Client: My target is the heterocyst ferredoxin of Nostoc sp., a small electron carrier. What site does the binder face?

Target: ASYQVRLINKKQDIDTTIEIDEETTILDGAEENGIELPFSCHSGSCSSCVGKVVEGEVDQSDQIFLDDEQMGKGFALLCVTYPRSNCTIKTHQEPYLA

Starting minibinder: HLKKKLIRLIYLEILEIMRDEKKAMRAKVKEYLRKNGLDSPPTKRMAVRAINDFFRILFRMARIIKEELLAKAN

Co-folded model of the target and the binder:
Amino acid sequence: ASYQVRLINKKQDIDTTIEIDEETTILDGAEENGIELPFSCHSGSCSSCVGKVVEGEVDQSDQIFLDDEQMGKGFALLCVTYPRSNCTIKTHQEPYLA
Amino acid sequence: HLKKKLIRLIYLEILEIMRDEKKAMRAKVKEYLRKNGLDSPPTKRMAVRAINDFFRILFRMARIIKEELLAKAN
């Protein structure tokens, strides 16, 4: 299945909807559509790629950096996050983790 | 200008082709696994991730090439 994923960030001038299949991470899907997002480890072990899911469902079961409170607020490591519904995600959210 | 617009257009078309090829490759490998009785969920995930890793590098290379061509167009 494929989903419409809306990526937004006012400061980065991003408001774009792209199609990402359920087997492609949000980070990879963005790159594949010409949208450059921050990353470092690509393994779910750091916070460089963090975004915030404001609507929809995702799967980030491979992540090992965020605690339950952070995930409860909607934070997700986009390098290991797969879409599971149409969703809206704020990008470039690392400054807001602390 | 017009040359830079063409470079960007070609880049976006290449990305579309590469997205299609990645999906086709994943489908091919899943079919091979099914035909040979090797299509357990862990094996399918491993194959999909390997293909995604391969294409991740190709997409990064495509972006680098686009940027080099735009720089030469200045």
């Amino acid at each position: 299945a494929s989903y419409q994923v809306r990526l937004i960030n006012k400061k980065q001038d991003i408001d774009t909807t792209i199609e990402i299949d359920e087997e492609t991470t949000i980070l990879d899907g963005a790159e594949e559509n010409g949208i450059e997002l921050p990353f470092s480890c690509h393994s779910g072990s750091c916070s460089s790629c963090v975004g915030k899911v404001v609507e929809g469902e995702v799967d980030q079961s491979d992540q090992i950096f965020l605690d339950d409170e952070q995930m409860g607020k909607g934070f997700a490591l986009l390098c290991v996050t797969y879409p599971r519904s149409n969703c809206t995600i704020k990008t470039h959210q690392e400054p807001y983790l602390a | 200008h017009l040359k830079k617009k063409l470079i960007r257009l070609i880049y976006l078309e290449i990305l579309e082709i590469m997205r299609d090829e990645k999906k086709a490759m994943r489908a091919k490998v899943k079919e091979y696994l099914r035909k040979n009785g090797l299509d357990s969920p862990p094996t399918k995930r491993m194959a999909v991730r390997a293909i995604n890793d391969f294409f991740r590098i190709l997409f990064r290379m495509a972006r680098i090439i686009k940027e080099e061509l735009l720089a030469k167009a200045n």

Consultant: A largely acidic surface, including target D21, E23, D28, E31, E32, E36 and D62, which two binder helices meet with arginines and lysines. All structures and rankings here come from computer predictions of each variant's interface, and none is measured.

Client: What happens in the first trial, with binder edits R19Y, R56N and F59Y?

Consultant: It ranks far worse than the start. Binder R19 originally hydrogen-bonds to the backbone of target E32, R56 pairs with target D28 and bonds to H42, and F59 rests against E32. The variant has no reliable placement. Removing positive charges from an acidic site may explain this, but no edit is isolated.

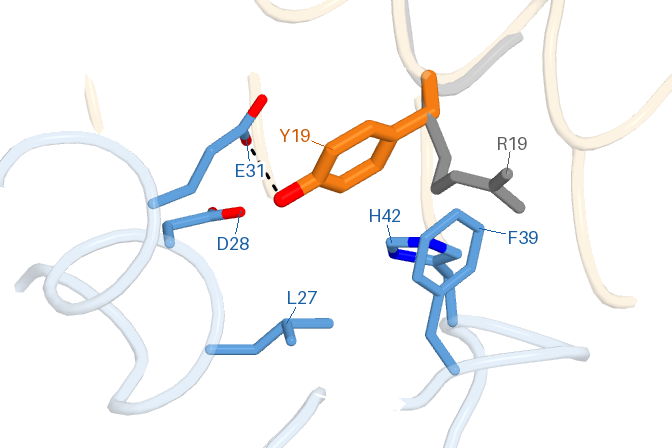
R19Y near target D28, E31 and H42, with the old binder overlaid on the new pose, the old side chain gray, the new orange and target residues blue. Only one of the repeated predictions is pictured each time, with dashes for its possible hydrogen bonds; a bond that most other predictions lack is treated as absent in the text.

Client: How about K30N, V48S and N52R?

Consultant: That ranks worse than the start. All three original residues contact target E23. N30 loses the salt bridge, S48 replaces packing with a hydrogen bond, and R52 bonds to target Y82 instead of the E23 backbone. Binder R26 shifts from target D21 and T24 to E23, apparently without making up the loss.

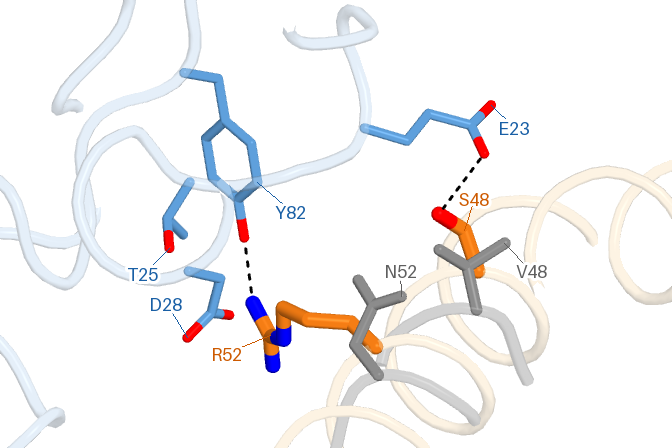
N52R and V48S beside target E23, D28 and Y82.

Client: And Y11T, L15R and R19I, in the first helix?

Consultant: These also rank worse. Binder R15 takes over the hydrogen bond to the target E32 backbone, I19 keeps only packing against E32, and T11 loses a faint touch on target G34. Binder R56 also loses its bond to target H42. Relocating the arginine seems insufficient in this combination.

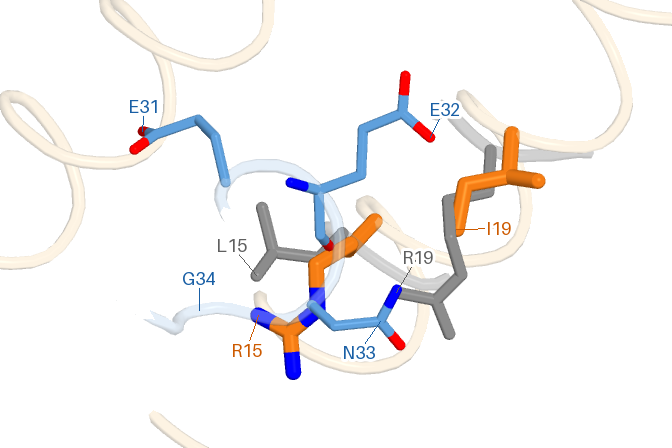
L15R and R19I with target E32 and N33.

Client: What do K30R, R49H and N52K do?

Consultant: The design ranks far worse than the start. Binder R30 preserves the salt bridge to target E23, but H49 loses the one to target D62, and K52 gives up the E23 backbone bond. Histidine is shorter than arginine and mostly neutral, so it probably suits that carboxylate poorly.

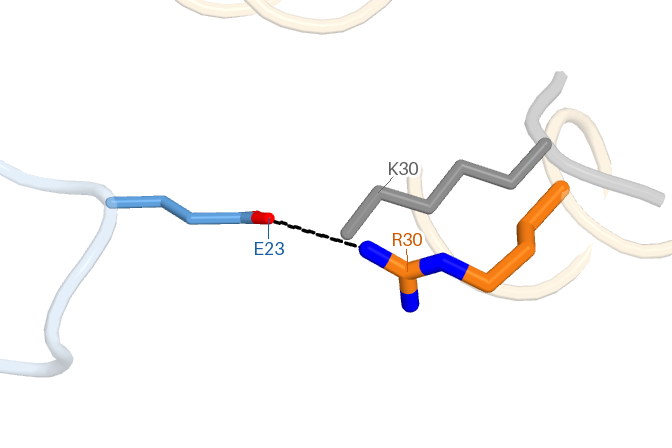
K30R beside target E23.

Client: What about R19M, F54E and E67D?

Consultant: A worse ranking, so the start remains the best design so far. Binder M19 lies against target E32, but its side chain cannot donate arginine's hydrogen bond. D67 sits near target E36, where like charges may repel. Position 54 has no lasting target contact before or after.

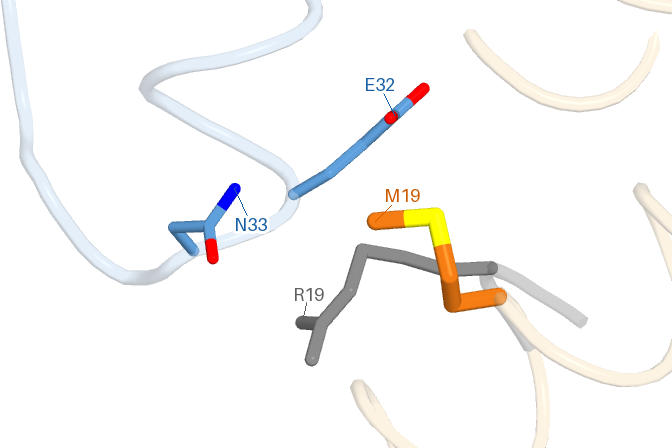
R19M with target E32 and N33.

Client: Suppose the edits are K5E, R49K and R63A?

Consultant: Then it ranks far worse, and its placement is uncertain. Alanine cannot reproduce binder R63's packing and salt bridges with target E31 and E36, a plausible cause. Lysine keeps the charge that R49 offers target D62, though with less reach, and binder K5 has no steady contact to lose.

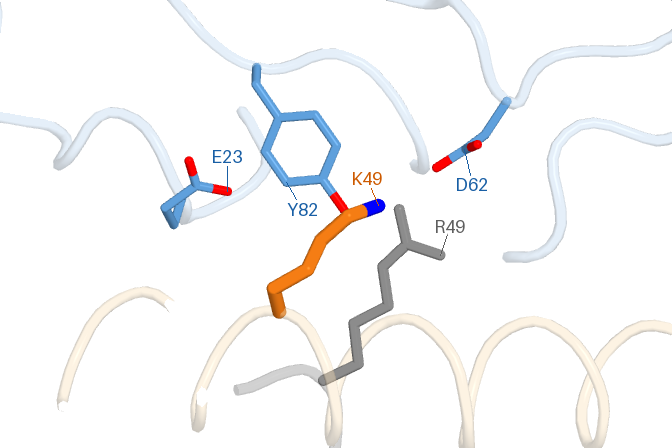
R49K with target E23, D62 and Y82.

Client: How do Y11S, R56K and F59K fare?

Consultant: They rank far worse than the start, with no dependable pose. Lysine at binder 56 lacks the branched, flat tip that may help arginine engage both target D28 and H42. F59K removes the ring lying on target E32, while the original Y11 only grazes target G34.

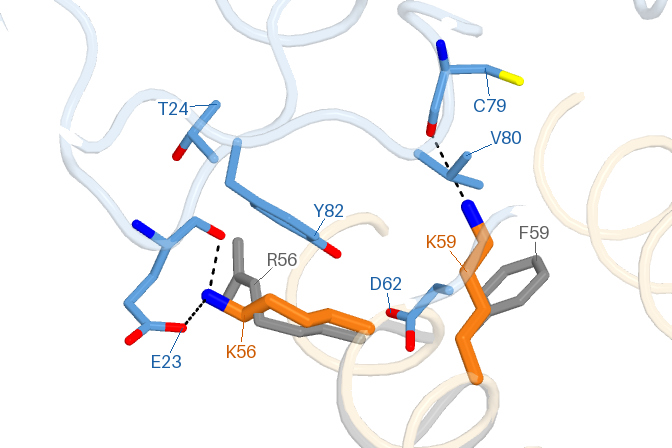
R56K and F59K with target E23, D62 and Y82, the old binder overlaid on the new pose.

Client: And F59K with Y11N and R19T?

Consultant: Again the ranking is far worse. Binder R19 and F59 both contact target E32, from different helices, so replacing them together may undermine that patch. The new arrangement is too uncertain to interpret.

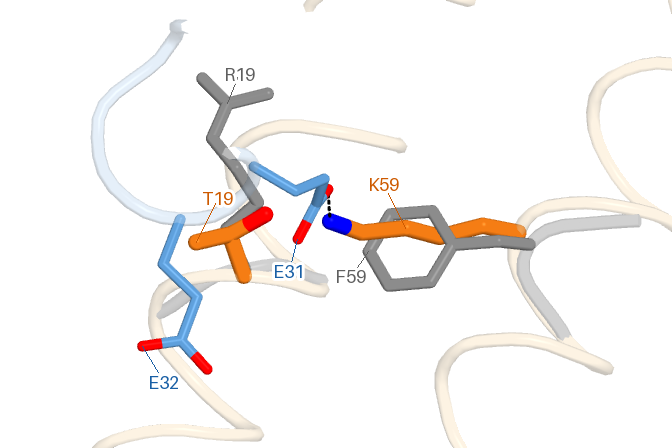
R19T and F59K with target E31 and E32, the old binder overlaid on the new pose.

Client: What comes of K22S, R49L and F59K?

Consultant: This trial ranks far worse too, without a trustworthy pose. Serine cannot form binder K22's salt bridge to target E32, nor leucine R49's to target D62. Every F59K variant fares badly, suggesting that positive charge cannot replace the ring's packing, though other edits always accompany it.

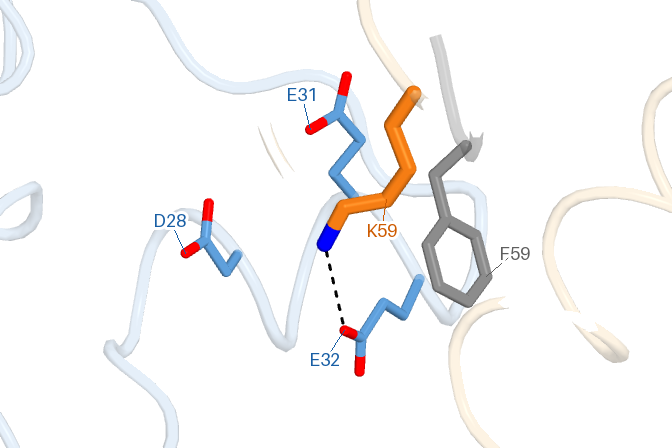
F59K with target D28, E31 and E32.

Client: What about L15Y, K23R and R60M?

Consultant: Far worse than the start is where they rank. Originally, binder L15 sits against target N33, K23 brushes target D21, and R60 lies on target F39 and bonds to H42. Methionine cannot supply that bond, and tyrosine may crowd N33, but there is no reliable pose to check either idea.

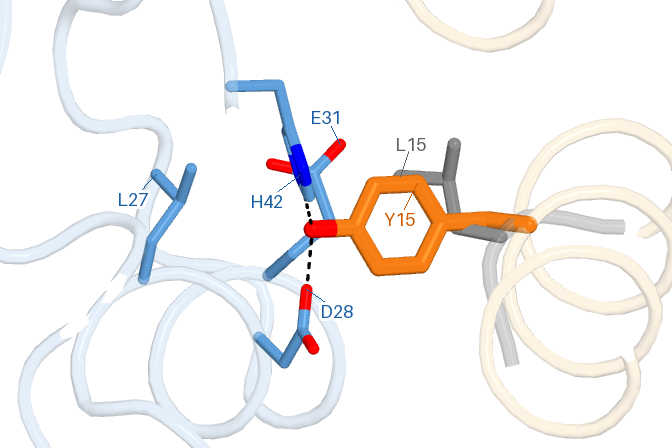
L15Y with target D28, E31 and H42, the old binder overlaid on the new pose.

Client: And P41E with I51V, in the second helix?

Consultant: The pair ranks better and gives the new best design so far. Neither position steadily contacts the target before or after, although binder R26 gains a salt bridge to target E23. Replacing proline may favor the helix, but that is an inference.

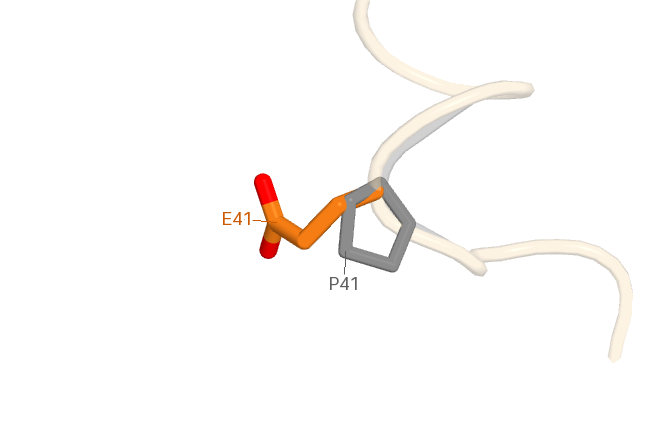
P41E, with no target residue close enough to draw.

Client: On that design, what do K5E, R8M and L12F do?

Consultant: It ranks better again, and all three carry forward. Binder F12 now lightly touches target N33 and G34, while positions 5 and 8 remain out of steady contact. So faint a touch explains little. K5E's presence here suggests that the earlier drop owes more to R49K or R63A.

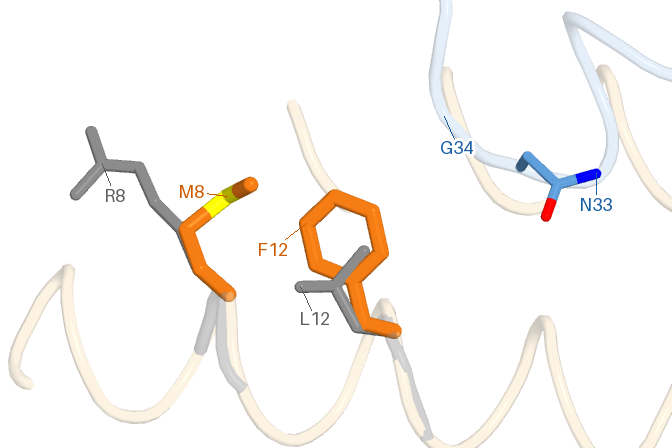
L12F and R8M with target N33 and G34.

Client: How about R19T and R63K?

Consultant: They rank worse than the best design so far. Binder T19 hardly reaches target E32 and loses the backbone bond. K63 retains target E36 but loses E31, and binder L15 comes away from target N33. Arginine's broad tip seems better able to span both glutamates.

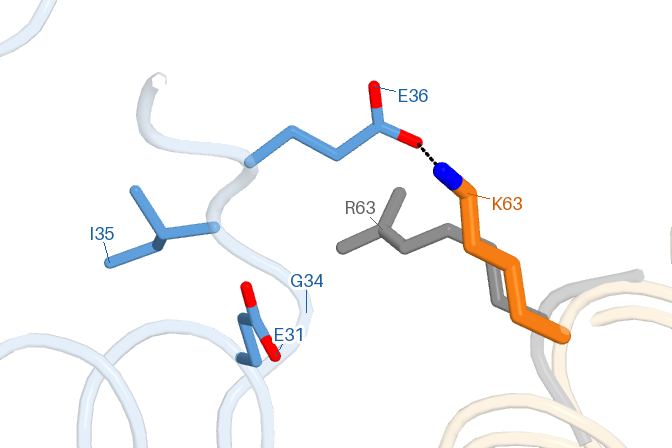
R63K with target E31 and E36.

Client: What happens with H1N, K3L and D53A?

Consultant: This variant ranks better, and the edits are kept. None of these positions has a steady target contact in either form. Binder R56 gains packing against target D28, perhaps because removing nearby binder D53 frees it from a competing negative charge, but the edits' effects cannot be separated.

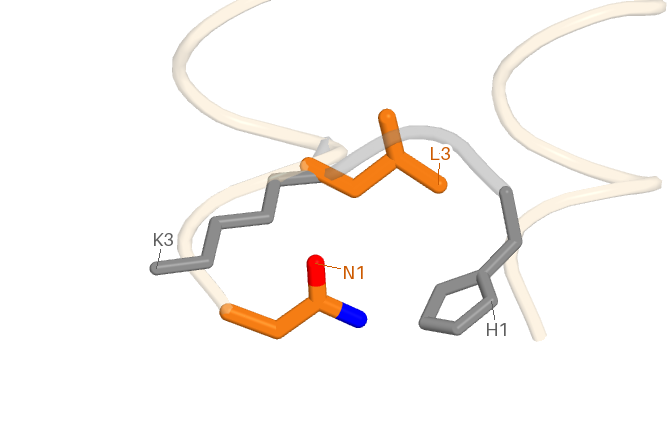
H1N and K3L, the old binder overlaid on the new pose, with no target residue close enough to draw.

Client: Which design is best overall?

Consultant: That one, which ranks far better than the start in predicted binding. It carries H1N, K3L, K5E, R8M, L12F, P41E, I51V and D53A.

Final design: NLLKELIMLIYFEILEIMRDEKKAMRAKVKEYLRKNGLDSEPTKRMAVRAVNAFFRILFRMARIIKEELLAKAN

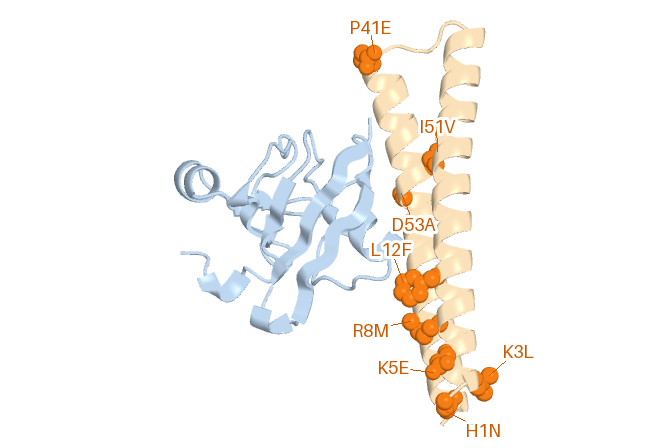
The final complex, with the target pale blue, the binder pale orange and side chains that differ from the start as orange spheres.

Client: So what does this target want from a binder?

Consultant: The predictions favor long, positive side chains matched to particular acids. On the binder's first helix, K22 pairs with target E32, R26 with D21 and E23, and K30 with E23, while R19 bonds to the E32 backbone. On the second, R49 pairs with target D62, R56 with D28, and R63 with E31 and E36. Binder L15, V48, F59 and R60 supply packing against target N33, E23, E32 and F39 respectively, and the small amide of binder N52 bonds to the E23 backbone.

They disfavor the combinations that replace these residues, even those swapping arginine for lysine, although grouped edits leave individual blame uncertain. Every gain comes from positions without a steady target contact beforehand, so the predictions favor keeping the charged face and its packing intact and varying the positions around it.